Side-chain changes in a nanobody against acyl carrier protein

The nanobody covered a patch of acyl carrier protein formed by the start of the first helix, a loop further along the chain, and the helix near the C-terminus. It was a mixed surface, with hydrophobic side chains among polar and acidic ones. All structures and binding outcomes here were computed, and none was measured.

Target sequence: MSDQIFQRVKQIIVKQLGVDEDKVTLEARFIDDLGADSLDTVEVVMAFEEEFGCEISDDASQKIMSVQDAVSFLSENATK

Starting nanobody: EVQLVESGGGLVQAGGSLRLSCVASGITIEGDYMAWYRQPPGNERDWVATILNDQTAYADSVKGRFTVSRDNAKNTLYLQMNSLEPEDTATYYCWDDDNNIWGQGTLVTVSS

The predicted pose of the binder on its target:
Amino acid sequence: MSDQIFQRVKQIIVKQLGVDEDKVTLEARFIDDLGADSLDTVEVVMAFEEEFGCEISDDASQKIMSVQDAVSFLSENATK
Amino acid sequence: EVQLVESGGGLVQAGGSLRLSCVASGITIEGDYMAWYRQPPGNERDWVATILNDQTAYADSVKGRFTVSRDNAKNTLYLQMNSLEPEDTATYYCWDDDNNIWGQGTLVTVSS
């Protein structure tokens, strides 16, 4: 298990969305670039909450549209 | 001793430019996921820019005005800030995800 937030985020995205690691770039967007639908985004956010030990409110989740958005939120909010 | 030390902050007029430096010691930053954050007075810390290998990413509020770069020979991360606005006033921090370490910050004040 990687200690790095970016790597942990990437592995969740690969697992939840079934995409190649090569596609998980900083500016990749969940819907536009990684093929997520609205259910996928809910499931990815739930996986982030579980992995990082934090709550991601509905308002915050609406602002998490790219890989970088997720990392920047989790860098400030992760408890584990 | 492992640390990141930011410098280059100061007072600048709106429309001006400033370059921040983040010098790493005790670690090698080449290839690391590194980012700049800023904390406006009395507010939360906000993400500004990230570099990872040849990839960069920017917050919408700074796109086209700020450039993050890294000089591996000097073990230093930079933030070039152009067309500065009063809203850019903040303490700027660098962060290394690979080593989970933050710098102590450098204050940038942009006056009207």

Numbering runs sequentially along each chain, without an antibody scheme. At the start, the binder's CDR2 lay along the target's T25, L26 and E27 loop, and its CDR3 met target Q4, I5, F6 and S75. Between them, binder Y33 and T50 hydrogen-bonded to target Q68.

The first trial combined Y33W, Y58F and W95M and was predicted to be severely damaging, with no reliable bound arrangement. In CDR1, Y33 had rested against target F6, L26 and V71, and in CDR3, W95 had covered target I5 and S75. Losing the tyrosine hydroxyl or the broad W95 ring could have mattered more than altering Y58, which only grazed target E27.

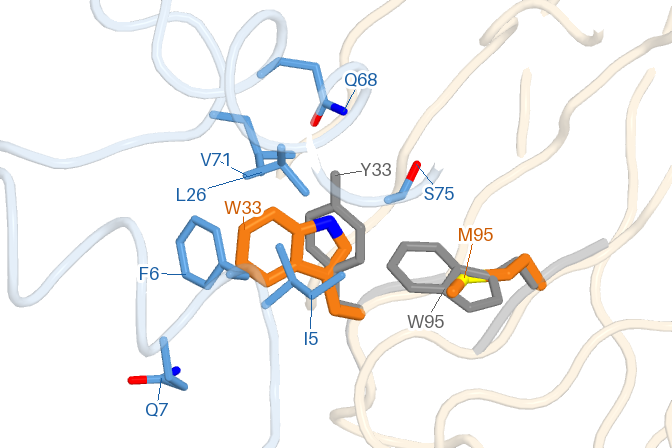
Y33W and W95M laid onto the earlier pose near target F6, Q68 and S75, with old side chains gray, new ones orange and target residues blue. Throughout, dashed lines are the polar contacts of just the one model drawn; the text counts only contacts that most of the models share.

T56R with D97P gave a better predicted binder, and both were carried forward. Position 56 in CDR2 only brushed target L26 and E27 before and after. In CDR3, D97 had hydrogen-bonded to the backbone of target I5 and F6, whereas proline packed against S75, and neighbouring binder D98 took up the bond to I5. In the framework, Y37 switched its hydrogen bond from target S75 to E76, and R45 lost its salt bridge to E76. A stiffer loop or a more positive charge facing this acidic protein may have helped, but the two changes were not separated.

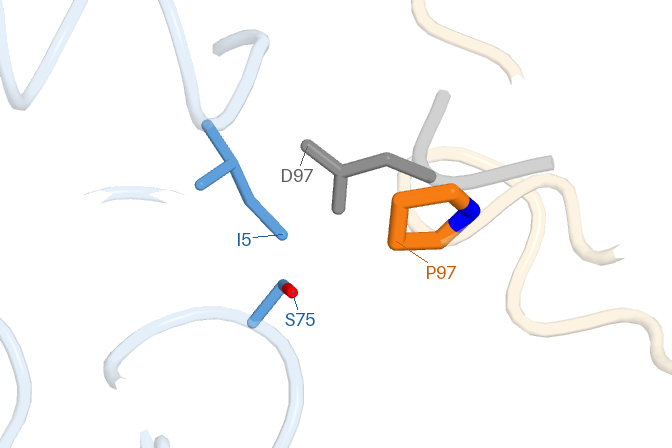
D97P beside target I5 and S75, with the old binder laid onto the new pose.

Next came T50Q and P97V, predicted to be very damaging. No dependable complex emerged. T50 in CDR2 had touched target L26 and Q68, and a longer glutamine may have misplaced the hydrogen bond, while valine gave up proline's backbone restraint.

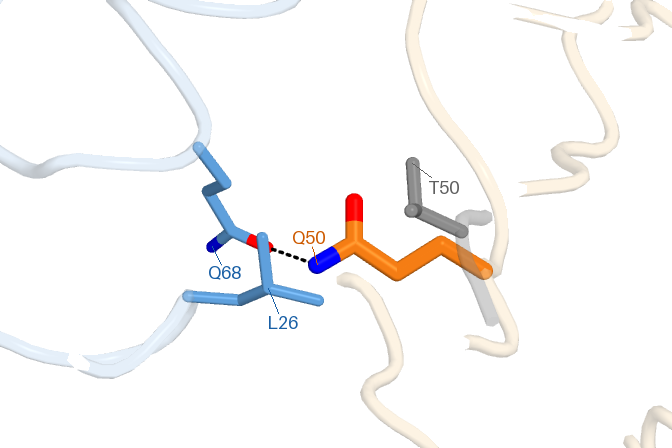
T50Q with target L26 and Q68.

T50D, L52Y and P97H together made a much poorer predicted binder, which the model could not place with confidence. Aspartate brought a charge to a position beside hydrophobic target L26, and tyrosine enlarged a CDR2 leucine that had fitted against target F6 and L26. Either could have contributed, as could replacing the proline.

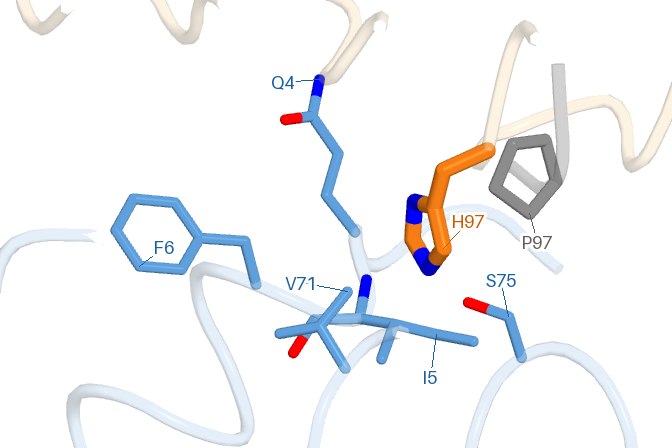
P97H near target I5, F6 and S75.

R56I, made alone, was predicted to be strongly damaging and left the binding mode uncertain. The arginine had hardly touched target L26 and E27, so contacts did not explain this. Lost charge may have played a part, though the starting design had docked with a neutral threonine there.

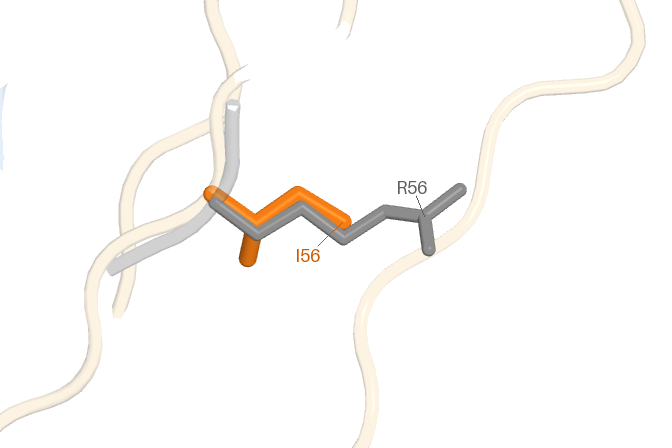
R56I, with no target residue close enough to be drawn.

The combination of Y33W, L52V and P97R was a far poorer predicted binder, without a trustworthy pose. Tryptophan could not reproduce the hydroxyl that met target Q68, valine shortened the reach toward F6 and L26, and arginine replaced a compact ring against S75 with a long, flexible chain. Their shares of the loss were unresolved.

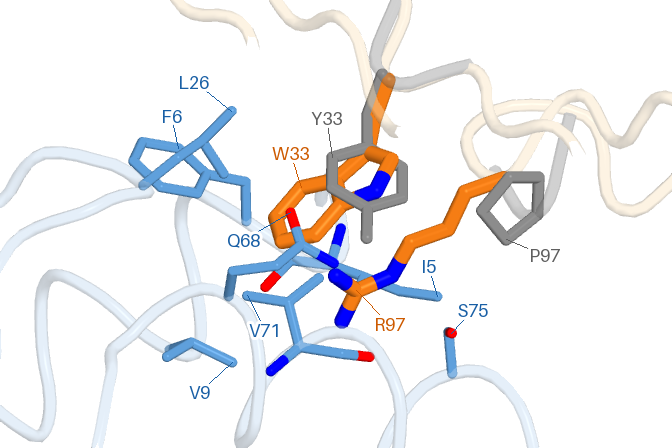
Y33W and P97R laid onto the earlier pose, near target F6, Q68 and S75.

D32E in CDR1 was predicted to be advantageous and joined the best design so far. Both acids merely skimmed target Q4, and binder L52 lost its packing on target L26, so the contacts offered no clear reason for the gain.

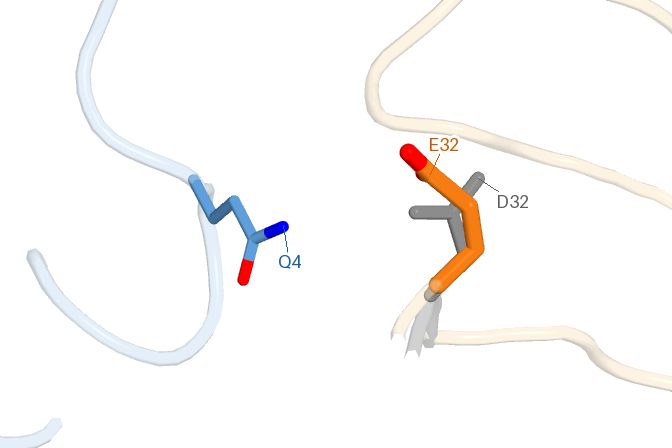
D32E near target Q4.

E32K, N53D and N100K then produced a better predicted binder, and all three were kept. K32 in CDR1 and D53 in CDR2 had no lasting target contact, and K100 in CDR3 just reached target A78. Elsewhere, binder L52 regained target L26, P97 added packing on I5, and W95 left E76 while gaining a hydrogen bond to S75. The net shift toward positive charge plausibly suited the acidic target, although no single change could be credited.

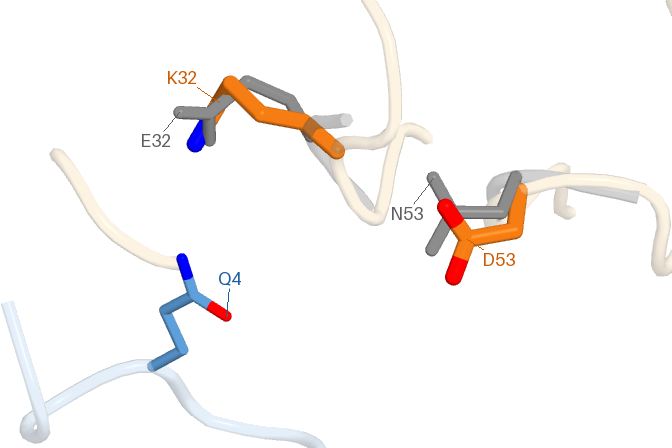
E32K and N53D, with target Q4.

For G31N, Y33F and R56T, the prediction was heavily damaging. Position 31 in CDR1 made no steady contact either way, and position 56 stayed peripheral. F33 kept target V71 but lost L26 and, lacking a hydroxyl, the bond to Q68. Binder A57 also came off L26. These losses probably outweighed a new bond from binder K100 to the backbone of target A78.

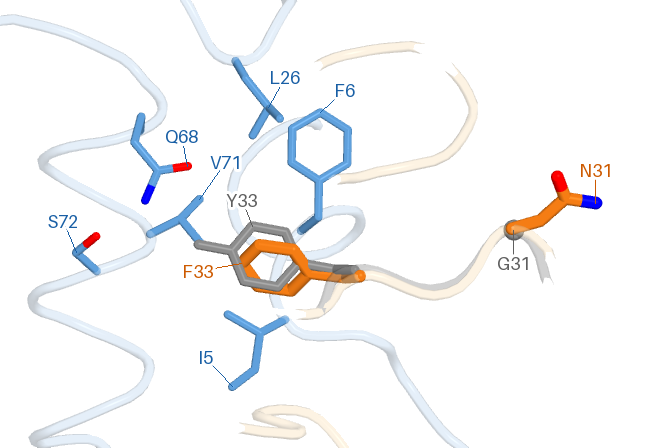
Y33F and G31N, with target L26, Q68 and V71.

A variant carrying Y33F, L52G and A57V was a much poorer predicted binder and had no convincing pose. Besides removing the hydroxyl, it deleted the side chain covering target F6 and L26. Valine may also have crowded the CDR2 site where alanine had nestled against target L26, E27 and Q68.

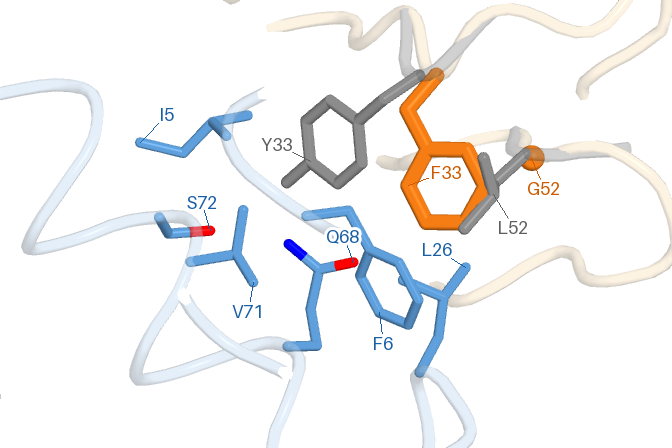
Y33F and L52G laid onto the earlier pose, near target F6, L26 and Q68.

On its own, P97L was predicted to be severely damaging, and the complex became uncertain. Proline had lain against target I5 and S75. Since leucine is also hydrophobic, the result suggested that the ring's shape or its hold on the CDR3 backbone mattered more than greasiness.

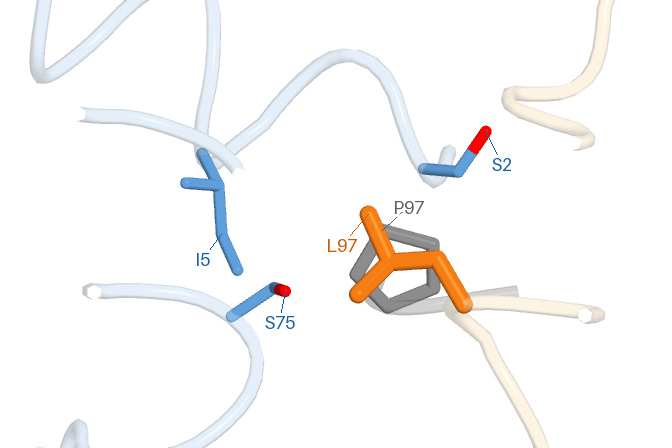
P97L with target S2, I5 and S75.

T50V, R56W and P97Y yielded a far poorer predicted binder. Valine, close to threonine in shape, still touched target Q68 but lost the hydrogen bond and the contact with L26. W56 remained at the margin. Y97 kept target S75 and bonded to Q68 but left I5, while binder W95 lost its bond to S75 and L52 slipped off L26. A large residue could thus be accommodated at 97, but its new bond apparently did not repay the combined losses.

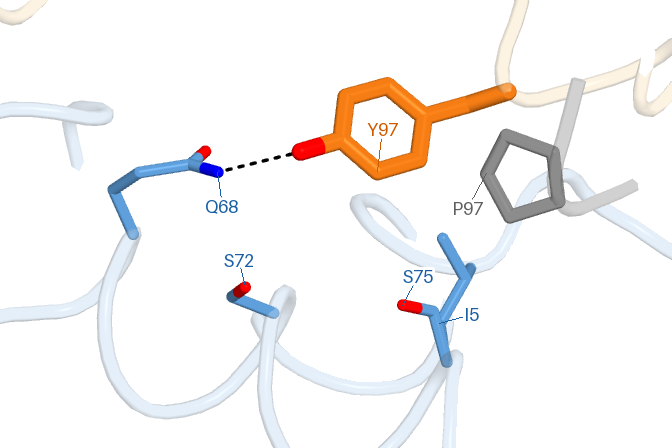
P97Y with target I5, Q68 and S75.

Changing Y33M, T50L and D98Y at once was predicted to be very damaging, with no credible docking. Both hydroxyls that had bonded to target Q68 were gone. So was the CDR3 carboxylate that had met the backbone of target I5, where an acid is well suited to the free amide groups at the start of a helix.

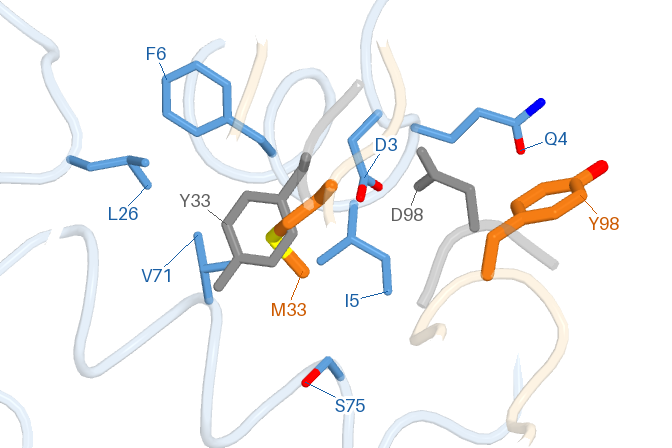
Y33M and D98Y near target Q4, I5, L26 and V71.

Y33R paired with W95L gave a much poorer predicted binder that could not be positioned reliably. Arginine put a charge where a ring had covered target L26 and V71, and leucine could not hydrogen-bond to target S75 as the indole had. Added positive charge was evidently not enough when these contacts were given up.

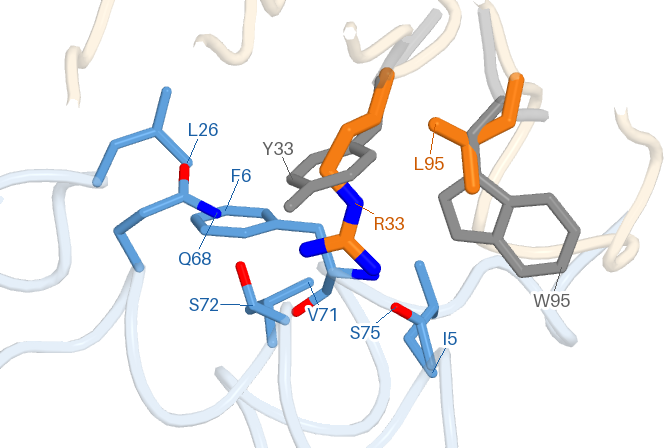
Y33R and W95L laid onto the earlier pose, near target L26, V71 and S75.

P97H, this time alone, was predicted to be strongly damaging and gave no settled complex. Histidine's flat, polar ring was presumably a poor substitute against target I5 and S75, and like leucine it left the backbone freer.

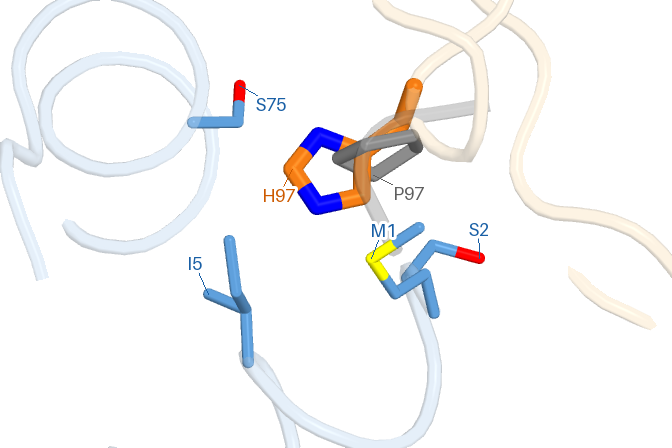
P97H with target M1, S2, I5 and S75.

With T50L and A57I, the nanobody was a far poorer predicted binder, and its placement was doubtful. Both small CDR2 residues had sat against target L26 and Q68. The larger pair probably crowded that surface, and leucine could not supply threonine's hydrogen bond.

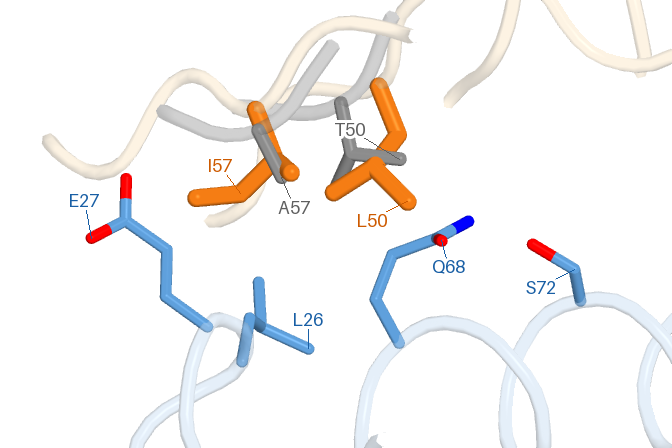
A57I and T50L with target L26, E27 and Q68.

A57H and D98F were together predicted to be severely damaging, leaving no well-defined pose. Histidine may have been too large for alanine's place beside target L26 and E27, while phenylalanine had no means of accepting a hydrogen bond from the I5 backbone.

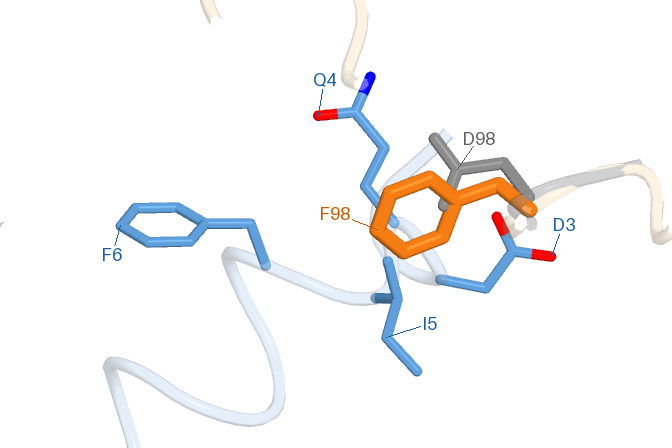
D98F laid onto the earlier pose, near target Q4, I5 and F6.

Y33S with D98N made a much poorer predicted binder, which docked differently. S33 bonded to target D69 in place of Q68, without the ring's packing on L26 and V71. N98 left target Q4 and I5 to touch Q68 and bond to S72. Simply staying polar at these positions seemed insufficient to hold the earlier arrangement.

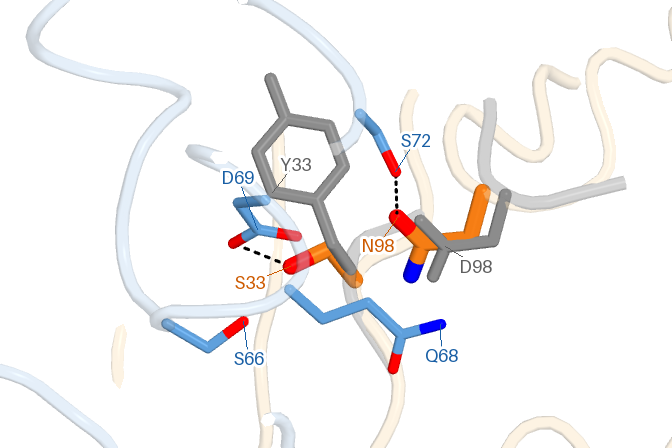
Y33S and D98N with target Q68, D69 and S72, the old binder laid onto the new pose.

The best design overall came from the eighth trial and carried D32K, N53D, T56R, D97P and N100K. It was a far better predicted binder than the start, with a confidently modelled interface.

Final nanobody: EVQLVESGGGLVQAGGSLRLSCVASGITIEGKYMAWYRQPPGNERDWVATILDDQRAYADSVKGRFTVSRDNAKNTLYLQMNSLEPEDTATYYCWDPDNKIWGQGTLVTVSS

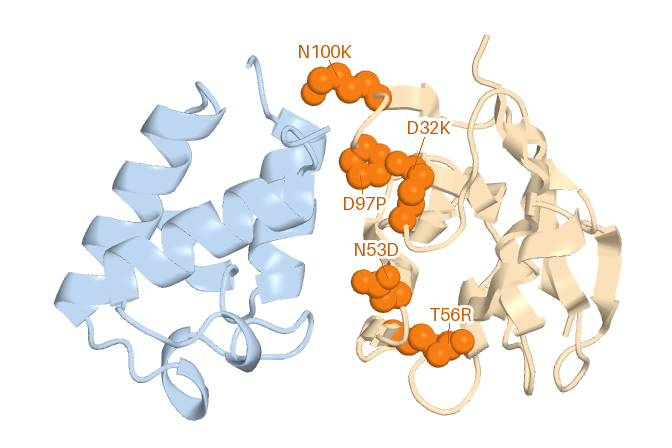
The whole final complex, with the target pale blue, the binder pale orange and side chains that differ from the start as orange spheres.

For this target, the predictions favor tyrosine at binder 33 and threonine at 50, each packing on target L26 and offering a hydroxyl to Q68. They favor leucine at 52 over target F6 and L26, and a small alanine at 57. In CDR3 they favor tryptophan at 95 against target S75, proline at 97 against I5 and S75, and aspartate at 98 for the I5 backbone. Binder Y37, W47 and Q55 completed the interface, meeting target E76, Q68 and the L26 backbone respectively, but were never varied.

The most direct evidence was for keeping P97 and R56, where single replacements were predicted to be damaging. The other preferences at the interface were inferred from combined changes. Overall, the predictions favor a more positive rim around this core, and they argue against enlarging the small CDR2 residues, removing the hydroxyls that meet target Q68, or trading hydrogen bonds for hydrophobic bulk.